Nanobody substitutions at the surface of an aminoacyl carrier protein

The target is bacterial aminoacyl carrier protein 1: MTPETRITAVVVRQLKERSITRAIGPGDDLREAGLSSMDMLNLVLAIEAEFDLTIPESGITPANFRCIAAISDLVGALLERT

The starting binder is a nanobody, numbered sequentially along its chain: EVQLQASGGGLVQPGGSLRLSCAASGITDDGFIMSWYRQAPGKQREVVATILNPESRFYQDSVEGRFTISRDMAKNTVYLQMNSLKPEDTAVYFCNAQDRRGGDGGYWGQGTQVTVSS

Predicted starting complex, target first:
């Protein structure tokens, strides 16, 4: 499975936990879709668990976690370094 | 053994400020996630703010923009700066430490009372 597909599954699970059922595209803003600040923390931790990595402090930014595509770019770059 | 001690609570008027401190001991690395929780009478304990690392801070929507969580690694202390306080912020505040790699609950300190009343 591609990183983007795995990240999408994590995001969809988070949205389902918030009872958000609308479709989400790779470029859709996750805060505008309804995830709270605390939901974004849970997403960071869920991504780390999914990929068995620790995202460096410099990588945890609003831009990198704005949407699925941005998270996929971040994770892809991190996986290239290992 | 991890031990946490929260302090700094008190009685304050609406619009006022307080700074809570949580002294931590027994933390063996910087892999702990530090949080502040609060519990109002008859309510469930709820997370208020979490600090993952110095540049990654997360807040409950109702306090964002008014509260700031910070951590001094040299003093092993976590702070919660509470500005523009409202009566609905009245609660016992607790600090929490949890291993970043997950697991159950983690460690809790004794609470400190914050009362916002005119």
């Amino acid at each position: 499975m591609t990183p983007e597909t795995r990240i999408t599954a994590v995001v969809v699970r988070q949205l389902k936990e918030r009872s958000i059922t609308r479709a989400i595209g790779p470029g859709d803003d996750l805060r505008e879709a309804g995830l709270s600040s605390m939901d974004m923390l849970n997403l960071v931790l869920a991504i780390e668990a999914e990929f068995d990595l620790t995202i460096p402090e410099s990588g945890i930014t609003p831009a990198n976690f704005r949407c699925i595509a941005a998270i996929s770019d971040l994770v892809g770059a991190l996986l290239e370094r290992t | 053994e991890v031990q946490l001690q929260a302090s700094g609570g008190g009685l304050v008027q609406p619009g006022g400020s307080l700074r809570l401190s949580c002294a931590a001991s027994g933390i063996t690395d910087d892999g702990f996630i530090m949080s502040w929780y609060r519990q109002a009478p008859g309510k469930q304990r709820e997370v208020v703010a979490t600090i993952l690392n110095p540049e990654s801070r997360f807040y409950q929507d109702s306090v964002e923009g008014r509260f700031t969580i910070s951590r001094d690694m040299a003093k092993n202390t976590v702070y919660l700066q509470m500005n523009s306080l409202k009566p609905e912020d009245t609660a016992v505040y607790f600090c929490n430490a949890q291993d970043r790699r997950g697991g159950d609950g983690g460690y809790w300190g004794q609470g400190t009372q914050v009362t916002v009343s005119s």

Every structure here, and every gain, loss or lack of change, is a computed estimate rather than a measurement.

The first mutant changes serine 56 to threonine in the binder's CDR2 loop, and is computed to be neutral. Ser56 only grazes target Ile60, whereas threonine, with its extra methyl group, rests against target Glu57 and Ile60. The added contact brings no clear benefit, so the starting design remains the current lead.

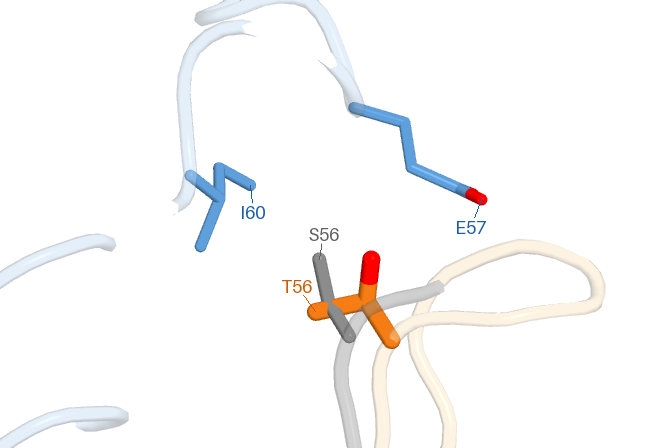
Serine 56 to threonine beside target Glu57 and Ile60, with the old side chain gray, the new one orange and target residues blue. In every panel, a dashed line is a polar contact in that particular model; a bond that most other predictions lack is treated as absent in the text.

The next mutant combines threonine 50 to isoleucine, leucine 52 to phenylalanine, proline 54 to threonine and serine 56 to arginine in CDR2. It is computed to be strongly unfavorable. In the current lead, Thr50 and Leu52 lie against target Leu41, while Pro54 and Ser56 skim target Glu57 and Ile60, respectively. The mutant cannot be placed reliably on the target. Added bulk may crowd the interface, but no single substitution can be blamed.

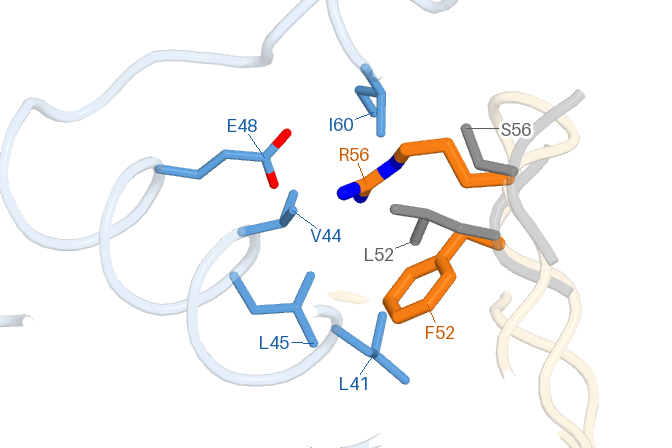
Leucine 52 to phenylalanine and serine 56 to arginine, overlaid on the earlier pose near target Leu41, Val44, Leu45, Glu48 and Ile60.

Changing binder threonine 50 to glycine alone is computed to be highly unfavorable. Glycine has no side chain to offer target Leu41, and no dependable complex emerges. Lost packing or a looser backbone could be responsible.

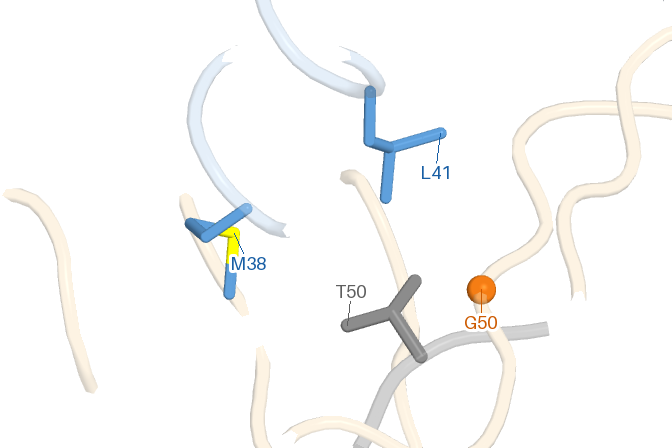
Threonine 50 to glycine, with target Met38 and Leu41.

Phenylalanine 58 to leucine, also in CDR2, is computed to be unfavorable by a wide margin. The Phe58 ring sits against a hydrophobic patch formed by target Met38, Met40 and Leu41. Leucine is nonpolar too, yet leaves the binding mode uncertain, which suggests that hydrophobicity alone is not enough.

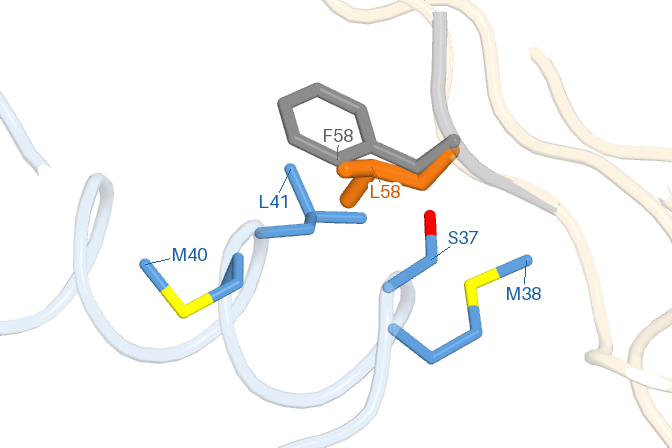
Phenylalanine 58 to leucine, overlaid on the earlier pose beside target Ser37, Met38, Met40 and Leu41.

With binder phenylalanine 58 changed to isoleucine, the computed effect is strongly unfavorable. No trustworthy arrangement replaces the ring's contacts with the two target methionines and Leu41. Isoleucine branches close to the backbone and probably cannot reproduce the reach of a broad, flat ring.

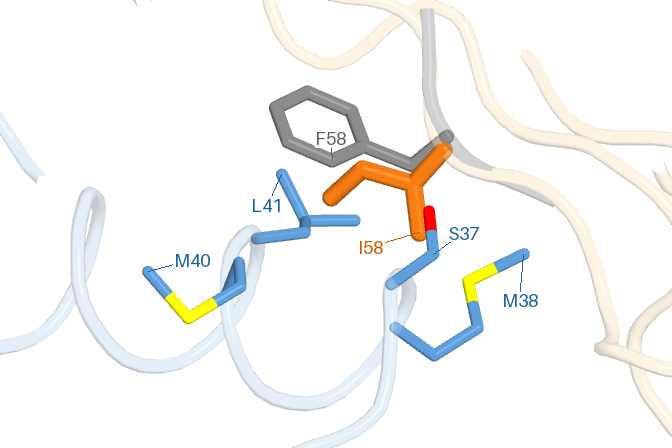
Phenylalanine 58 to isoleucine, overlaid on the earlier pose beside target Ser37, Met38, Met40 and Leu41.

Another mutant joins isoleucine 33 to threonine in CDR1 with leucine 52 to serine, glutamate 55 to serine and phenylalanine 58 to tyrosine in CDR2. The set is computed to be very unfavorable. In the current lead, Ile33 meets target Leu45, Leu52 and Phe58 share target Leu41, and Glu55 contacts target Glu57. The mutant's placement is unresolved. Putting hydroxyl groups against a nonpolar surface is a plausible cost, although the substitutions cannot be judged separately.

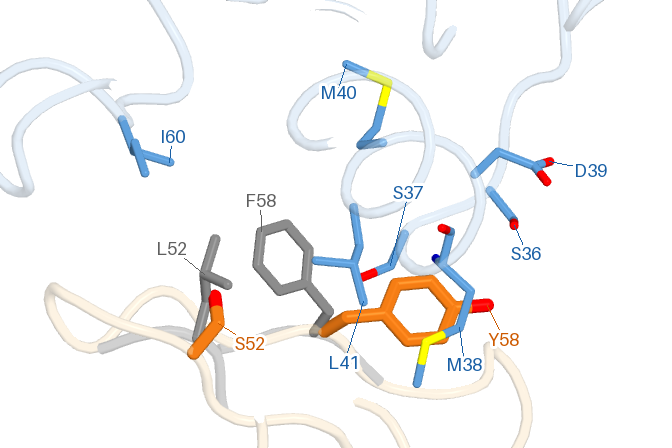
Phenylalanine 58 to tyrosine and leucine 52 to serine, overlaid on the earlier pose near target Ser36 through Leu41 and Ile60.

Binder phenylalanine 58 to tryptophan is computed to be strongly unfavorable. The side chain remains aromatic, but the nanobody no longer has a well-defined position on the target. The double ring may be too large for the patch at target Met38, Met40 and Leu41. Taken with leucine and isoleucine, this suggests a need for phenylalanine's particular shape.

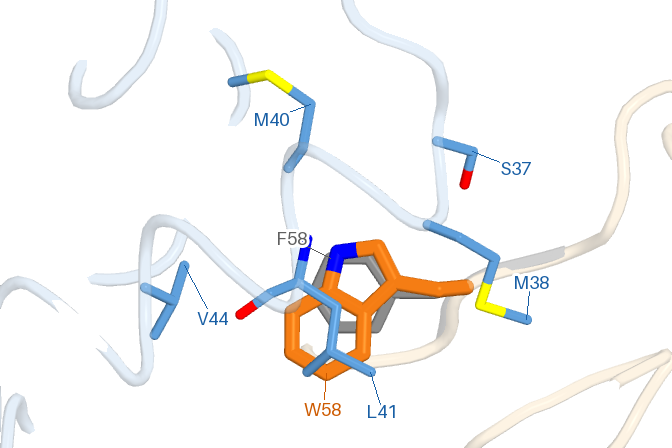
Phenylalanine 58 to tryptophan, overlaid on the earlier pose among target Ser37, Met38, Met40, Leu41 and Val44.

Leucine 52 to tryptophan, glutamate 55 to phenylalanine, serine 56 to glutamate and phenylalanine 58 to valine come together in CDR2, and are computed to be highly unfavorable. The original residues reach from target Met38 and Leu41 to Glu57 and Ile60, while their replacements have no reliable contacts to inspect. Losing the Phe58 ring might suffice, given the single substitutions there, but the others may contribute.

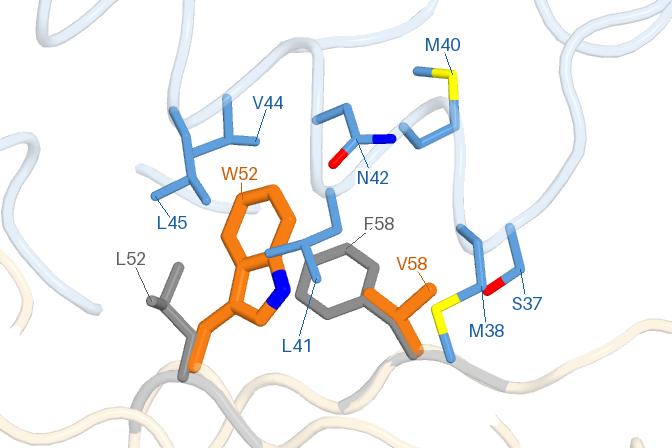
Leucine 52 to tryptophan and phenylalanine 58 to valine, overlaid on the earlier pose near target residues including Met38, Met40, Leu41 and Leu45.

In CDR3, arginine 100 to lysine is computed to be strongly unfavorable. Arg100 forms a salt bridge with target Glu48. Lysine keeps the positive charge but yields no convincing complex, so arginine's longer reach and flat, hydrogen-bonding guanidinium group probably matter.

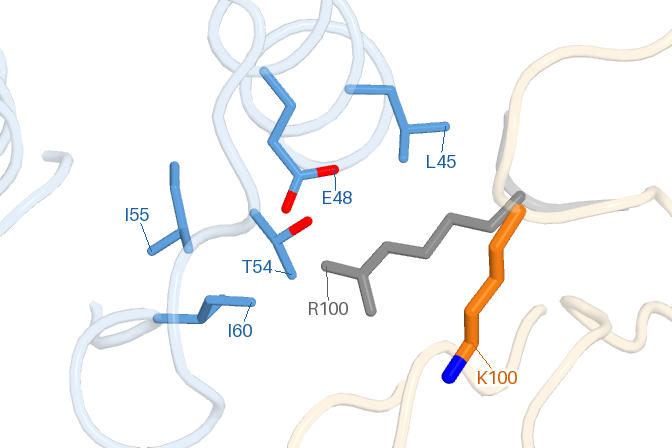
Arginine 100 to lysine, with target Leu45, Glu48, Thr54, Ile55 and Ile60.

For binder arginine 100 to proline, the computed result is very unfavorable. Proline cannot form the salt bridge to target Glu48, and its ring may also distort CDR3. Where this mutant would sit is unclear.

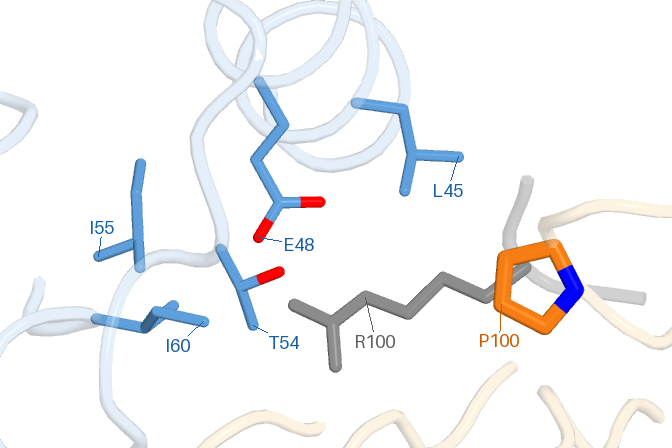
Arginine 100 to proline, with target Leu45, Glu48, Thr54, Ile55 and Ile60.

Asparagine 53 to arginine in CDR2 is computed to be unfavorable. Asn53 leans on target Glu57, whereas arginine makes a salt bridge with target Glu48 and a hydrogen bond to the backbone of target Ile55. These attractive contacts do not explain the loss, though Arg53 might compete with binder Arg100 for the same glutamate.

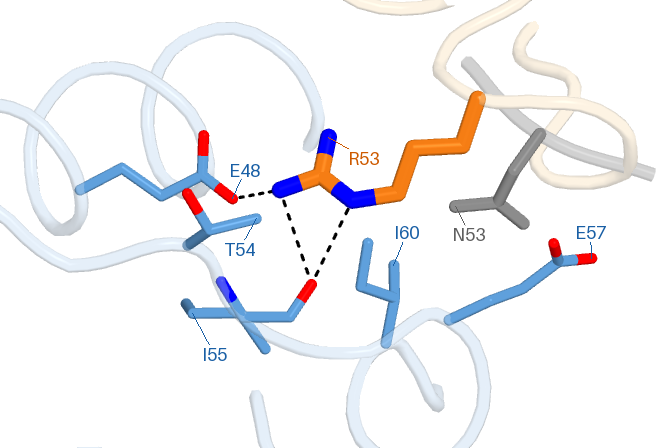
Asparagine 53 to arginine, with target Glu48, Thr54, Ile55, Glu57 and Ile60.

A mutant spanning all three binder loops carries isoleucine 33 to tyrosine, glutamate 55 to glutamine, tyrosine 59 to arginine and arginine 100 to leucine. It is computed to be unfavorable, and the nanobody sits differently. Position 33 trades target Leu45 for Leu41 and a hydrogen bond to the target's Ile60 backbone. Binder positions 55 and 59 lose their backbone hydrogen bonds to target Glu57 and Ser37, leaving Gln55 without a lasting partner and Arg59 just brushing target Glu57. Binder Leu100 lies against target Met40, Leu41, Ile60, Thr61 and Pro62. The new packing apparently fails to repay the lost hydrogen bonds and salt bridge.

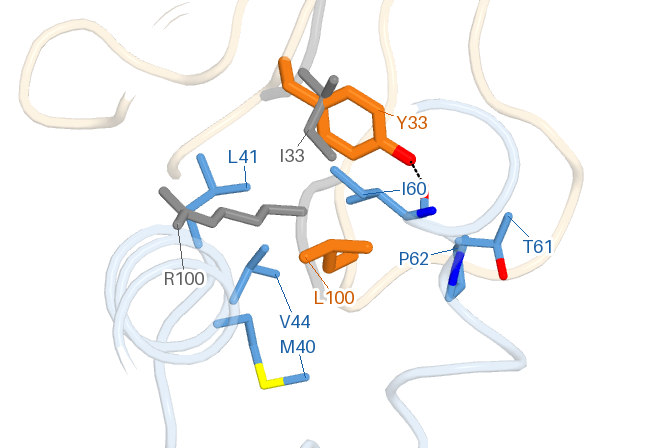
Arginine 100 to leucine and isoleucine 33 to tyrosine, with the old binder overlaid on the new pose near target Met40, Leu41, Val44 and Ile60 through Pro62.

Arginine 57 to methionine in the binder's CDR2 is computed to be favorable. Neither side chain touches the target consistently, so the contacts do not account for the gain. This mutant replaces the starting design as the current lead.

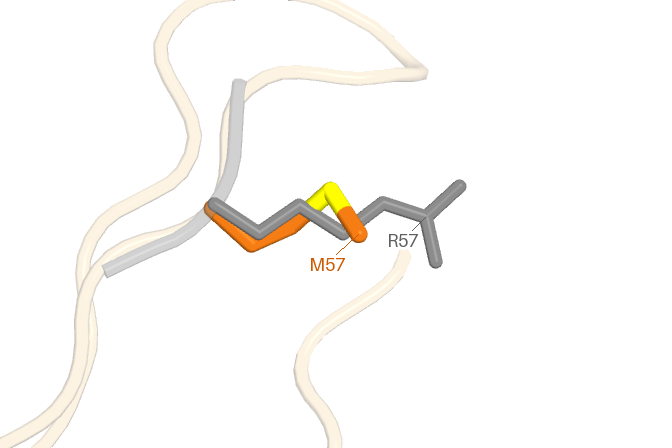
Arginine 57 to methionine, with no target residue near enough to draw.

On that background, binder glutamate 55 to threonine is computed to be favorable. Glu55 touches target Glu57 and makes a backbone hydrogen bond to it, but also brings two negative charges together. Threonine keeps the packing and the backbone bond, removes the charge and adds another hydrogen bond to the same residue. Exchanging repulsion for a polar partnership is the likely benefit. Earlier mutants removed this charge too, but alongside other substitutions that could have masked any gain. Thr55 joins Met57 in the current lead.

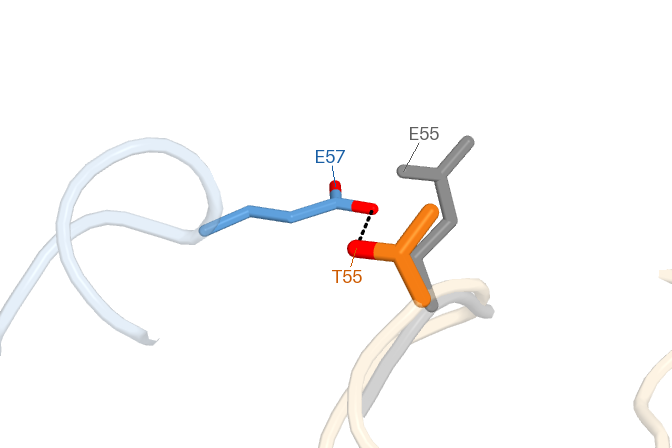
Glutamate 55 to threonine beside target Glu57.

Glycine 31 to leucine in CDR1 is computed to make little difference. Neither residue has a persistent target contact, so the added side chain seems to have nothing to engage. The current lead keeps glycine.

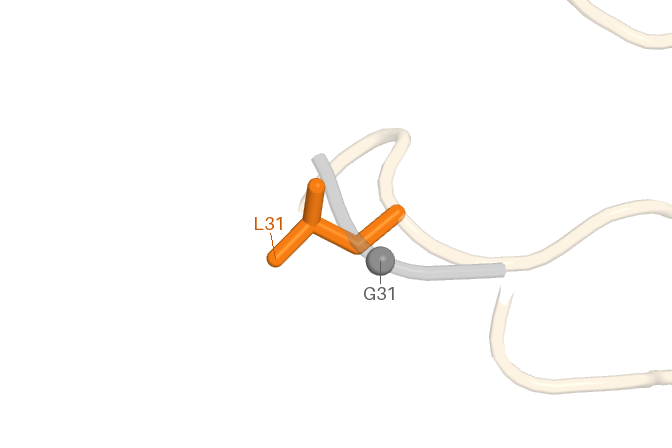
Glycine 31 to leucine, with no target residue close enough to show.

The next mutant changes leucine 52 to isoleucine, asparagine 53 to glycine, proline 54 to alanine and serine 56 to alanine in CDR2. The combination is computed to be favorable. In the current lead, Leu52 now only skims target Leu41, Val44, Leu45 and Ile60, whereas Ile52 settles against target Leu41 and Ile60. Binder Ala56 also meets Ile60 more fully than serine does. Binder Gly53 has less contact with target Glu57, but Ala54 gains a backbone hydrogen bond to it, plausibly through the amide hydrogen that proline lacks. Farther away, framework Glu64 gains a salt bridge with target Arg31. The credit cannot be divided among the four substitutions, and all pass into the current lead.

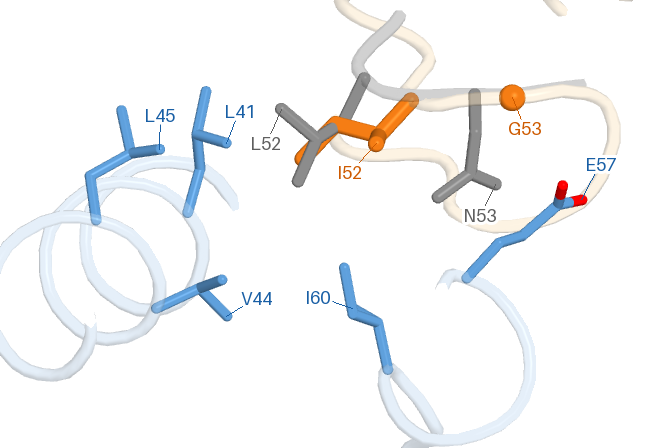
Leucine 52 to isoleucine and asparagine 53 to glycine, with target Leu41, Val44, Leu45, Glu57 and Ile60.

Binder glycine 53 to aspartate, phenylalanine 58 to alanine, tyrosine 59 to aspartate and arginine 100 to tyrosine are together computed to be strongly unfavorable. In the current lead, Gly53 lies near target Glu57, Phe58 covers the methionine patch, and Tyr59 makes a backbone hydrogen bond to target Ser37. Arg100 holds both target Glu48 and the Ile55 backbone. The mutant has no credible docked arrangement. Losing Phe58 and Arg100 is a likely cause, since each is sensitive to substitution alone.

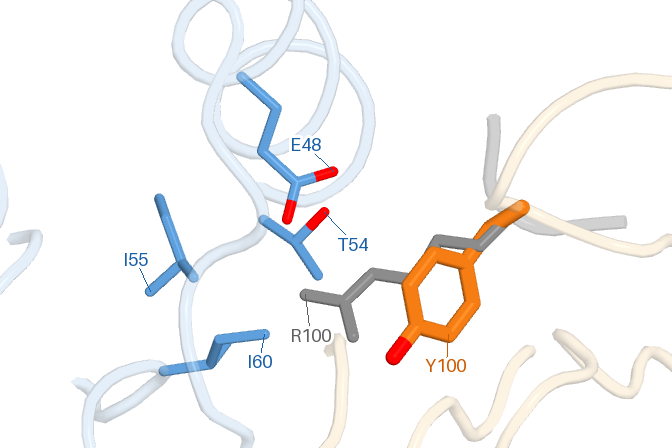
Arginine 100 to tyrosine, overlaid on the earlier pose near target Glu48, Thr54, Ile55 and Ile60.

Glycine 106 to aspartate in CDR3 is computed to be neutral. Neither residue stays in contact with the target. Binder Phe58 picks up a contact with target Ile60, but without an overall gain, and the substitution is not kept.

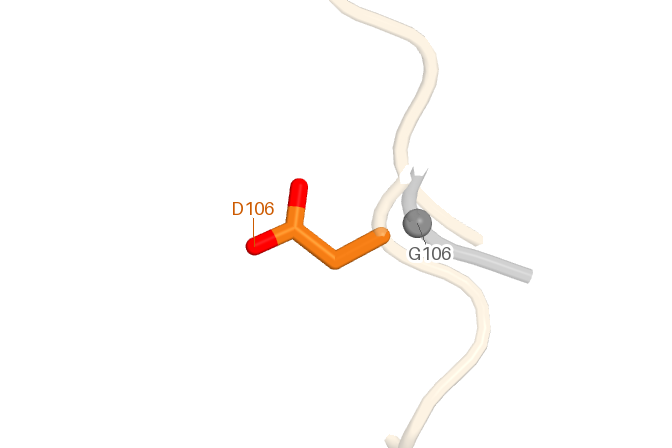
Glycine 106 to aspartate, with no target residue within drawing range.

The best design overall carries leucine 52 to isoleucine, asparagine 53 to glycine, proline 54 to alanine, glutamate 55 to threonine, serine 56 to alanine and arginine 57 to methionine. It is computed to be far more favorable than the start, and its interface is predicted with confidence.

Its sequence is: EVQLQASGGGLVQPGGSLRLSCAASGITDDGFIMSWYRQAPGKQREVVATIIGATAMFYQDSVEGRFTISRDMAKNTVYLQMNSLKPEDTAVYFCNAQDRRGGDGGYWGQGTQVTVSS

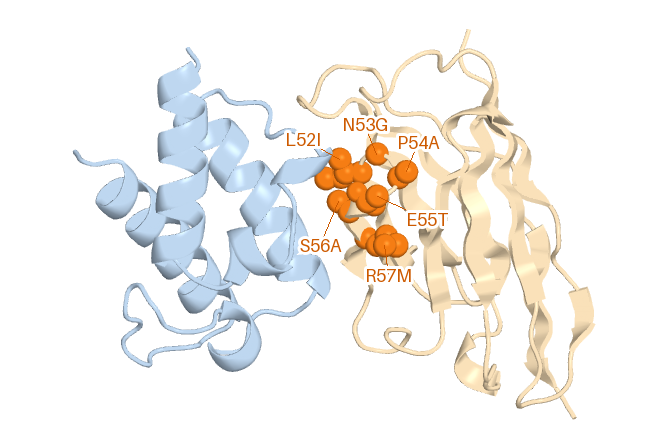
The whole final complex, with the target pale blue, the binder pale orange and side chains that differ from the start as orange spheres.

Against this target, the predictions favor a closely fitted, largely nonpolar center. Binder Phe58 covers target Ser37, Met38, Met40 and Leu41. Around it, framework Val47 meets target Met38, binder Thr50 and Ile52 meet target Leu41, and binder Ile33 meets target Leu45. Compact side chains are favored as a group in the middle of CDR2, where Ile52 and Ala56 share target Ile60 and Ala54 offers a backbone hydrogen bond to target Glu57. Facing that same glutamate, binder position 55 is best served by an uncharged hydrogen-bonding residue, here threonine. Methionine is preferred to arginine at binder position 57 for reasons the contacts do not reveal.

The predictions also favor complementary charges around this center, especially arginine at binder position 100 for target Glu48 and the Ile55 backbone. Binder Arg101 pairs with target Asp52 and the Leu53 backbone, and binder Glu64 with target Arg31, although neither pairing is tested by substitution. Binder Asp30 remains near target Glu57, a possible repulsion that is also untested. The predictions argue against removing the side chain at binder position 50, placing a negative charge at 55, or replacing Phe58 or Arg100, even with chemically similar residues.